# Substitutions in a nanobody designed against ferredoxin III

The target is bacterial ferredoxin III.

Target sequence: MALITGLTKGGASWTPTFVESVDHEKCIGCGRCFKSCSRKVLGPVEIEDEETDTINMKMDIVNGDACIGCAGCGVACPKKCFTFATMEA

Starting nanobody (numbered sequentially, as is the target): QVQLVESGGGLVQAGGSLRLSCAASGSTSSISTRGWYRQAPGKQRELVAVITRRGMAMYADSVEGRSTISSDNAKNTVYLQLSSLKPEDTAVYYCNARPAYRHYDYYYEQYWGQGTQVTVSS

Folding the sequences together gives this model.
């Protein structure tokens, strides 16, 4: 099956990689991915830490259908929390 | 089960203001984050604002500086105050609620309202 692809302005083929997951163990809740994403695919959620009985704010995929596969959130993330995948057309 | 009902939408002139409300009912003690999304015709739904249980708010760039999200926990209600409205703010606005999640959860339940129409005329 063919992958979803695009072209650069110069006509070279380019393959989007769509955000797939966020590693909440690594995430520090800084919000850089939220600010960098013009599609607002990411947003805050609260994650319970049962060991400390605390609730921590982390980033998560809250609007994944808006993702265009630019991978900018991975570039912005200081903790390398994200995985990405290609999609078949 | 959590049910969300939006209100406060309507027709407003550019430059005007609206306050949207979202009342939650049912098993509401589990709700942690609440938010507002919007979808204009022919466009993808977008996040507008979100607030955590402790009151930390985050806003989309398109509404930052002209919106305020707030909550009244006693009434199980979240509000979105929009001001300086523009025609591009025209959309159906949806309320969203999420519980606090655990690290080992593989799925994230969430709840949506039915939406309220906001129309900004020029």
């Amino acid at each position: 099956m063919a992958l979803i692809t695009g072209l650069t302005k110069g006509g070279a083929s380019w393959t989007p990689t769509f955000v797939e997951s966020v590693d909440h163990e690594k995430c520090i809740g800084c919000g850089r991915c939220f600010k960098s994403c013009s599609r607002k695919v990411l947003g805050p959620v609260e994650i319970e830490d049962e060991e400390t009985d605390t609730i921590n704010m982390k980033m998560d995929i809250v609007n994944g259908d808006a993702c265009i596969g630019c991978a900018g959130c991975g570039v912005a993330c200081p903790k390398k929390c994200f995985t990405f995948a290609t999609m078949e057309a | 089960q959590v049910q969300l009902v939006e209100s406060g939408g309507g027709l407003v002139q550019a430059g005007g203001s609206l306050r949207l409300s979202c009342a939650a009912s049912g098993s509401t003690s589990s709700i942690s984050t609440r938010g507002w999304y919007r979808q204009a015709p022919g466009k993808q739904r977008e996040l507008v604002a979100v607030i955590t249980r402790r009151g930390m708010a985050m806003y989309a760039d398109s509404v930052e500086g002209r919106s305020t999200i707030s909550s009244d926990n006693a009434k199980n209600t979240v509000y979105l105050q929009l001001s300086s409205l523009k025609p591009e703010d025209t959309a159906v606005y949806y309320c969203n609620a999420r519980p606090a999640y655990r690290h080992y959860d593989y799925y994230y339940e969430q709840y949506w309202g039915q939406g309220t129409q906001v129309t900004v005329s020029s």

All structures and binding outcomes described here are computational predictions, and none has been measured experimentally.

## 1. H103K

In the starting design, which is the first reference, binder H103 in CDR3 lies against target E25 and hydrogen-bonds to it. Replacing it with lysine is expected to enhance affinity.

K103 forms salt bridges with target E25 and D49, rests against D49, and makes a backbone hydrogen bond with E48. Binder Q44 also gains contact with target D65. The longer side chain probably helps by reaching D49, and its charge suits the acidic surroundings. This design becomes the reference.

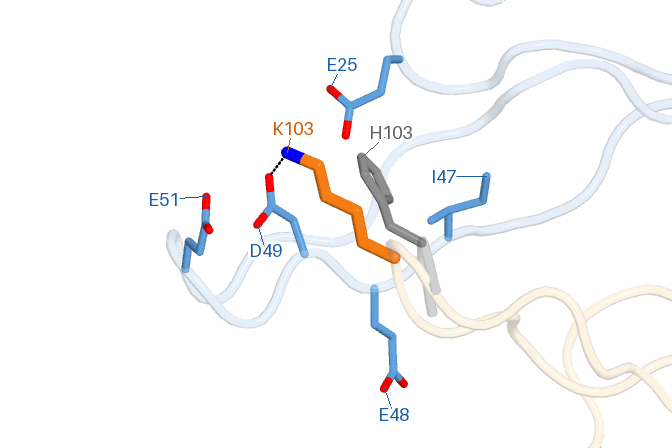
H103K near target E25, I47, E48, D49 and E51, with the old side chain in gray, the new one in orange and target residues in blue. Only one of the repeated predictions is pictured each time, with dashes for its possible hydrogen bonds; the discussion ignores those that don't recur across predictions.

## 2. M58F

Binder M58, in CDR2, sits on a hydrophobic patch formed by target F34, from a helix, and P44 and M59, from strands. With phenylalanine here, affinity is expected to rise.

F58 keeps these partners and adds target M57, which binder T52 also contacts, while binder Q44 loses a hydrogen bond to the target D65 backbone. A broad, flat ring likely covers the patch more fully than methionine does. M58F joins H103K in the reference.

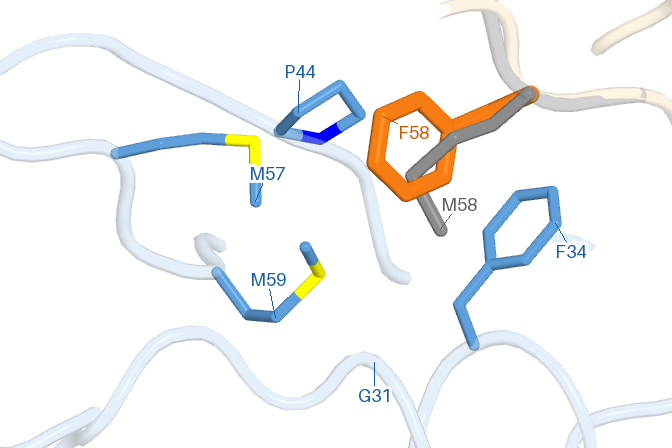
M58F with target G31, F34, P44, M57 and M59.

## 3. F58L

Leucine replaces binder F58, whose ring touches target F34, P44, M57 and M59. The substitution is expected to reduce affinity sharply.

The nanobody can no longer be placed reliably on the target, so new contacts cannot be assigned. Leucine is hydrophobic, but it has neither the breadth of phenylalanine nor the flexible reach of methionine, and may fit the patch poorly. The reference keeps F58.

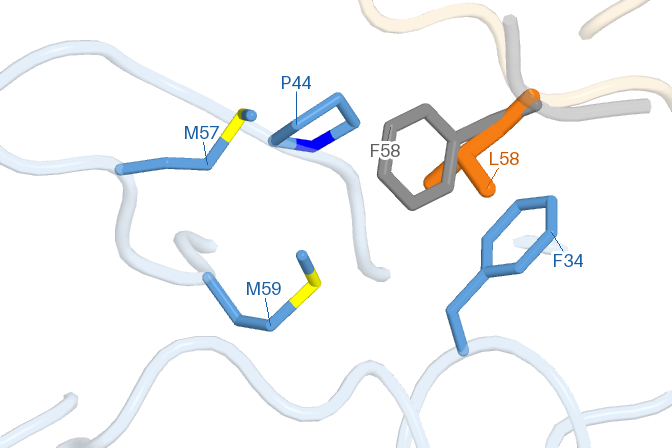
F58L with target F34, P44, M57 and M59.

## 4. R102I

Binder R102, in CDR3, only grazes target I47, E48 and E50. Exchanging it for isoleucine is expected to leave affinity essentially unchanged.

I102 lies against target E48 and E50. This added contact may offset the loss of a positive charge near the glutamates, or the position may simply contribute little. R102 is retained.

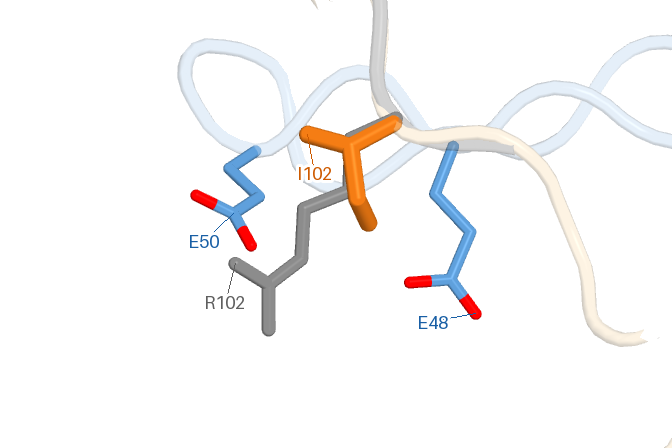
R102I with target E48 and E50.

## 5. F58Y and Y106F

This design adds a hydroxyl to binder F58, on the patch of target F34, P44, M57 and M59, and removes one from binder Y106, a CDR3 residue resting against target H24. Together the substitutions are expected to cause a large reduction in affinity.

Y58 touches the same residues as F58, whereas F106 has no persistent target contact. A polar group on the hydrophobic patch and the loss of the H24 contact are both plausible costs, which this design alone cannot separate. Neither substitution is kept.

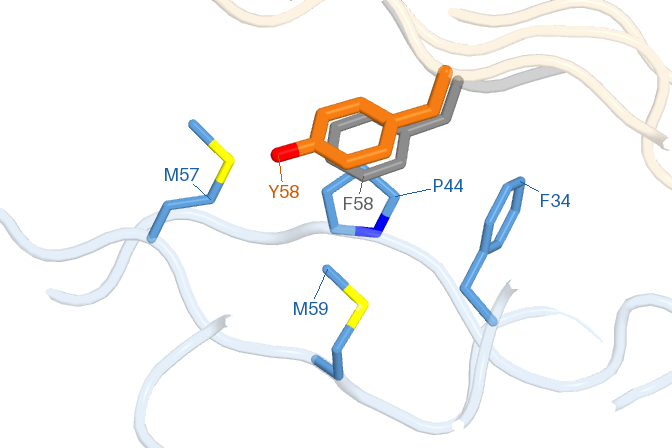
F58Y with target F34, P44, M57 and M59.

## 6. F58V

Valine takes the place of binder F58 against target F34, P44, M57 and M59. Affinity is expected to fall steeply.

As with leucine, no dependable binding arrangement emerges. Valine is shorter still and probably cannot span the patch, which suggests that hydrophobicity is insufficient without the right size and shape. The reference stands.

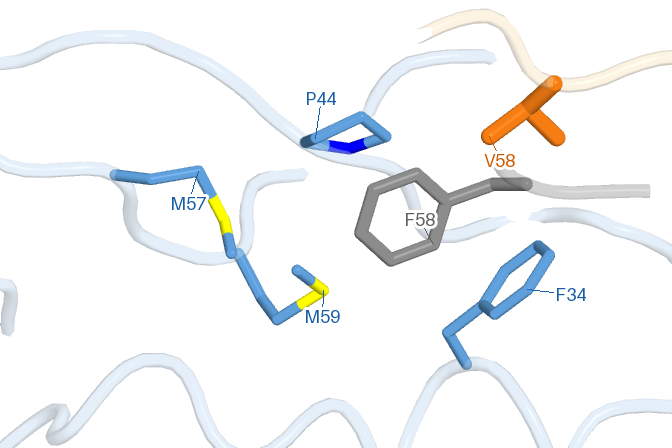
F58V with target F34, P44, M57 and M59.

## 7. V50S and Y106H

Binder V50, in CDR2, contacts target P44 and is changed to serine, while binder Y106, which contacts target H24, is changed to histidine. The pair is expected to reduce affinity greatly.

The modelled complex is too uncertain for its contacts to be read. Serine offers little nonpolar surface to a proline ring, and histidine may not reproduce the fit of tyrosine, so either could be responsible. Both are discarded.

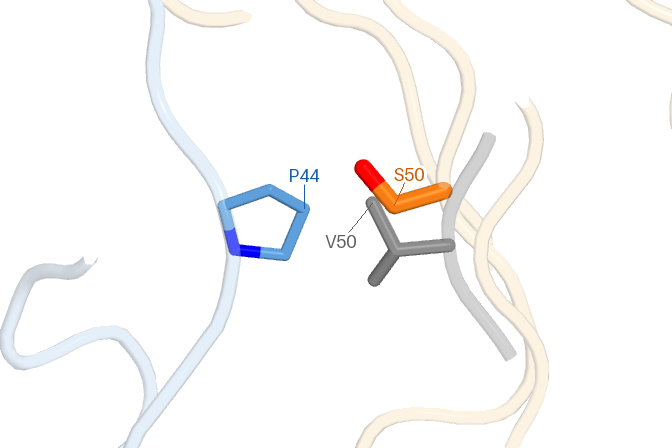
V50S with target P44.

## 8. R98W

Binder R98, in CDR3, lies along target loop residue V62 and hydrogen-bonds to its backbone. For tryptophan at this position, the expectation is much lower affinity.

W98 touches target V45 and V62 but lacks the hydrogen bond. Binder framework residues Y37 and R45 lose their contacts with target N63, and binder T52 loses target M57. New interactions appear from binder Q44 to target R39 and from binder T52 and R53 to target E46. The bulky ring seems to shift the nanobody, at a cost that these gains do not repay. R98 stays.

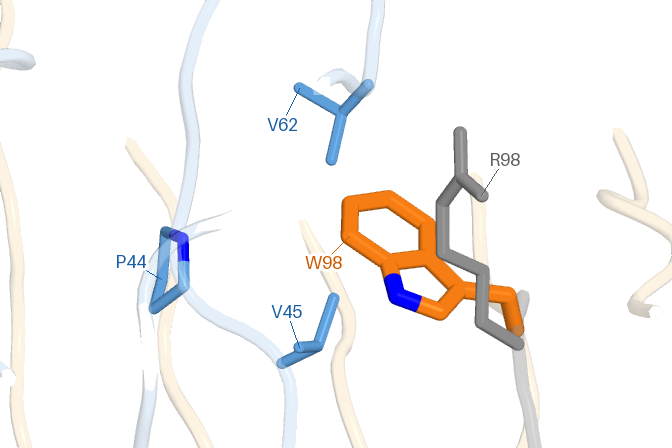
R98W with target P44, V45 and V62.

## 9. F58Y

Here tyrosine replaces binder F58, on target F34, P44, M57 and M59, with no accompanying substitution. It is expected to reduce affinity.

Y58 preserves the ring's contacts, but binder T52 and M56 both lose target M57, while binder E64 gains a salt bridge with target K35. The hydroxyl may be hard to accommodate on this nonpolar surface, disturbing the neighboring CDR2 residues. Because the predicted loss is smaller than in design 5, Y106F probably contributed there. The reference is unchanged.

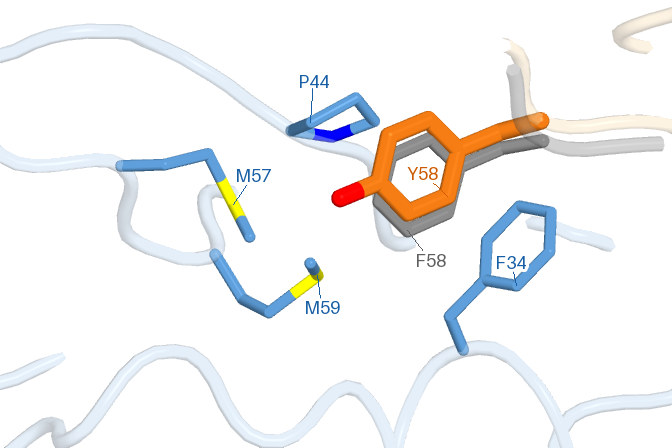
F58Y with target F34, P44, M57 and M59.

## 10. V50T

Binder V50, which rests against target P44, becomes threonine, a residue of similar shape with a hydroxyl in place of one methyl group. Reduced affinity is expected.

T50 still touches P44. Binder T52 loses target M57, and binder E64 gains a salt bridge with target K35. Since side-chain size hardly changes, the likely cost is polarity next to the proline, consistent with the serine in design 7. V50 is retained.

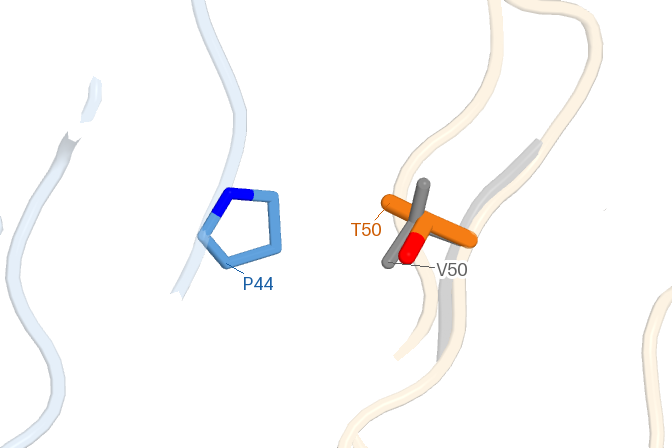
V50T with target P44.

## 11. Y59F and Y101K

Binder Y59, in CDR2, only brushes target F34 and becomes phenylalanine. Binder Y101, in CDR3, becomes lysine. In the reference it touches target H24, V45, I47 and D60, hydrogen-bonds to D60, and pairs its backbone with those of E46 and E48. This combination is expected to lower affinity.

F59 remains peripheral, near target F34 and K40. K101 keeps the backbone pairing and the I47 contact and forms a salt bridge with D60, but loses H24 and V45. Binder T52 also loses target M57. The missing aromatic surface at 101 is a plausible cause, although an effect of Y59F cannot be excluded. Neither is carried forward.

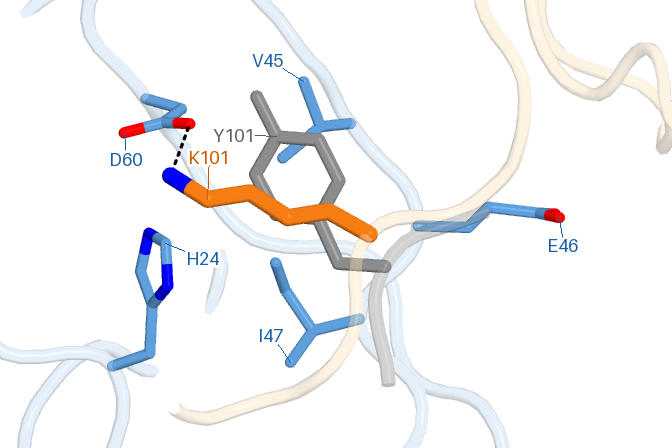
Y101K with target H24, V45, E46, I47 and D60.

## 12. Y104Q

Binder Y104, in CDR3, makes only marginal contact with target loop residues E25 and E51. No appreciable change in affinity is expected when it becomes glutamine.

Q104 has no lasting contact with the target, suggesting that the tyrosine contributes little to the interface. The reference keeps Y104.

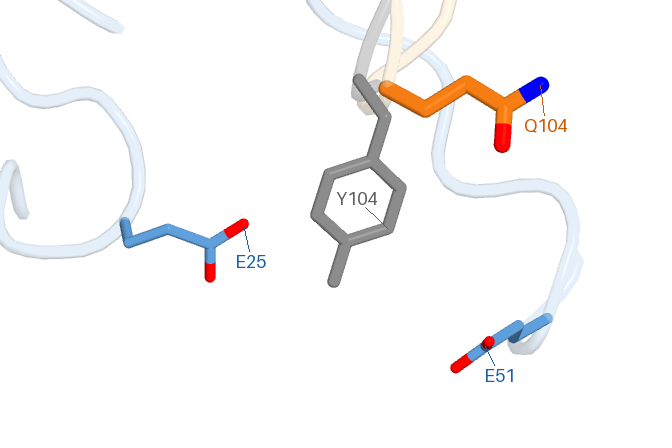
Y104Q with target E25 and E51.

## 13. K103Y

In the current reference, binder K103 lies against target D49, forms a salt bridge with it, and shares a backbone hydrogen bond with target E48. Tyrosine in its place is expected to give about the same affinity.

Y103 spreads over target H24, E25, I47, D49 and K58, while binder Y101 loses its contacts with target H24 and D60. Broader packing apparently compensates for the lost interactions, so a positive charge does not seem essential. Both lysine and tyrosine reach D49, which the original histidine does not. K103 remains.

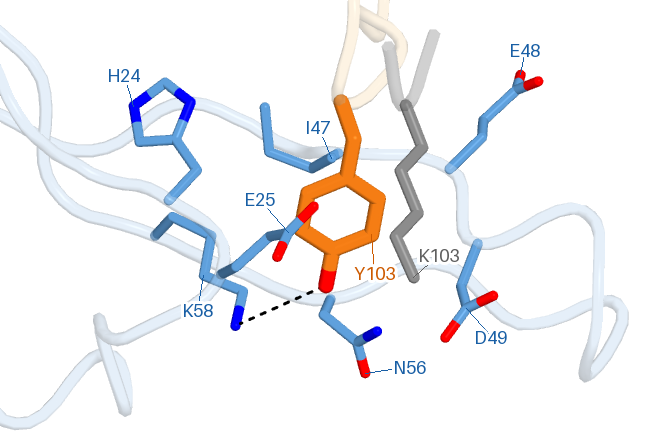
K103Y with target H24, E25, I47, E48, D49, N56 and K58.

## 14. Y59K

Lysine replaces binder Y59, which lightly touches target F34. Affinity is expected to hold roughly steady.

K59 only skims target F34 and K40. The position appears to lie at the rim of the interface, where a flexible, charged side chain can remain in solvent. The substitution is not adopted.

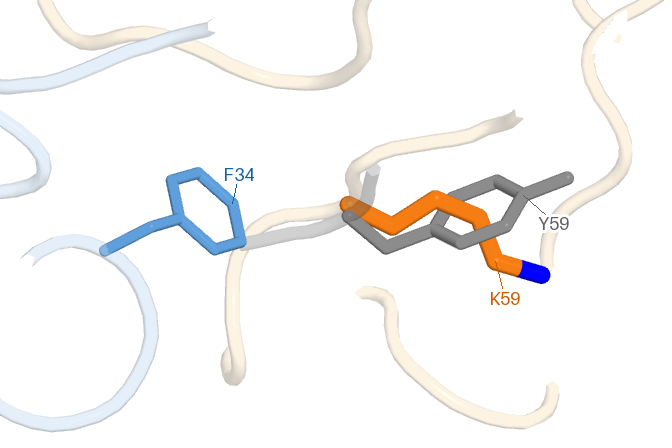
Y59K with target F34.

## 15. Y59W

Binder Y59, with its faint contact to target F34, is now changed to tryptophan. This is expected to reduce affinity.

Like lysine, W59 makes only glancing contact with target F34 and K40, so the contacts do not explain the difference. The reference keeps Y59.

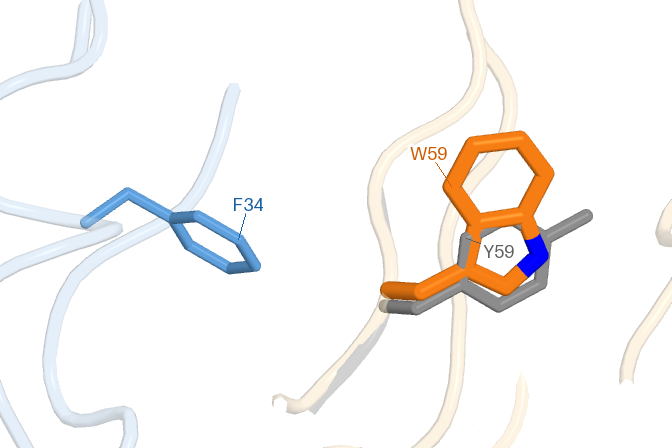
Y59W with target F34.

## 16. S32G and A100L

Binder S32, in CDR1, hydrogen-bonds to target E46 and becomes glycine. Binder A100, in CDR3, touches target E46 and E48 and becomes leucine. The two together are expected to enhance affinity.

G32 gives up the hydrogen bond and only grazes E46, while L100 keeps the alanine's partners and extends to target I55. Binder T33 and T52 gain contact with target E46, and binder R53 gains a backbone hydrogen bond to it. Binder Y101 loses its contacts with target H24 and I47 and its hydrogen bond to D60. Leucine may add useful hydrophobic packing, and glycine may let neighboring residues settle around E46, but neither substitution is tested alone. This design becomes the reference.

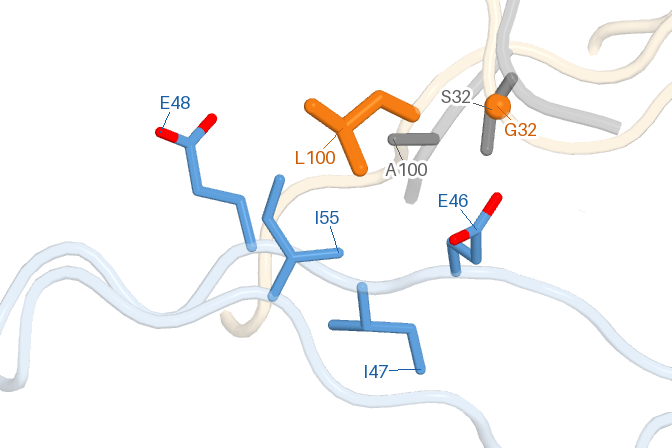
A100L and S32G with target E46, I47, E48 and I55.

## Final design

Design 16 is the best overall and carries S32G, M58F, A100L and H103K. Its interface is modelled with confidence, and it is expected to have much higher affinity than the starting nanobody.

Final sequence: QVQLVESGGGLVQAGGSLRLSCAASGSTSSIGTRGWYRQAPGKQRELVAVITRRGMAFYADSVEGRSTISSDNAKNTVYLQLSSLKPEDTAVYYCNARPLYRKYDYYYEQYWGQGTQVTVSS

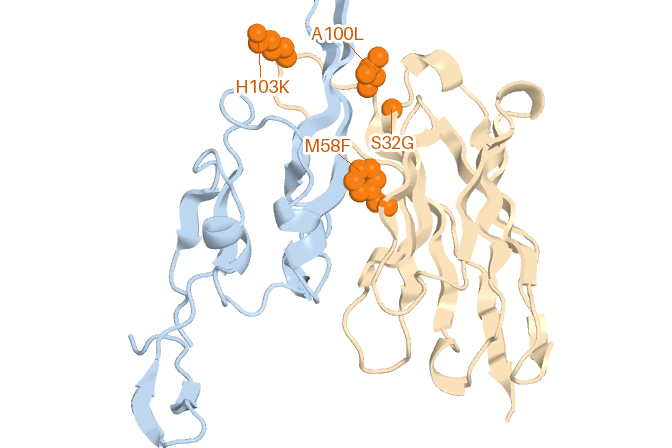
The whole final complex, with the target in pale blue, the binder in pale orange and side chains that differ from the start as orange spheres.

## What the predictions favor

The predictions favor nonpolar coverage of target F34, P44, M57 and M59. Phenylalanine is the best residue tried at binder position 58, supported by valine at 50 against P44 and by binder T52 and M56 against M57. Leucine or valine at 58 is strongly disfavored, and a hydroxyl at either 50 or 58 lowers predicted affinity.

Along the target strand from V45 to D49, the favored CDR3 makes backbone hydrogen bonds through positions 101 and 103. Position 103 suits a side chain that reaches D49, either lysine or tyrosine. Leucine at 100, reaching target I55, is favored in combination with glycine at 32. Tyrosine is best retained at 101 and 106, although the evidence comes from paired substitutions.

At target V62 and N63, the predictions favor arginine over tryptophan at binder position 98, preserving the framework contacts of Y37 and R45. Binder positions 59, 102 and 104 each tolerate a very different side chain without a predicted gain, though tryptophan at 59 is best avoided.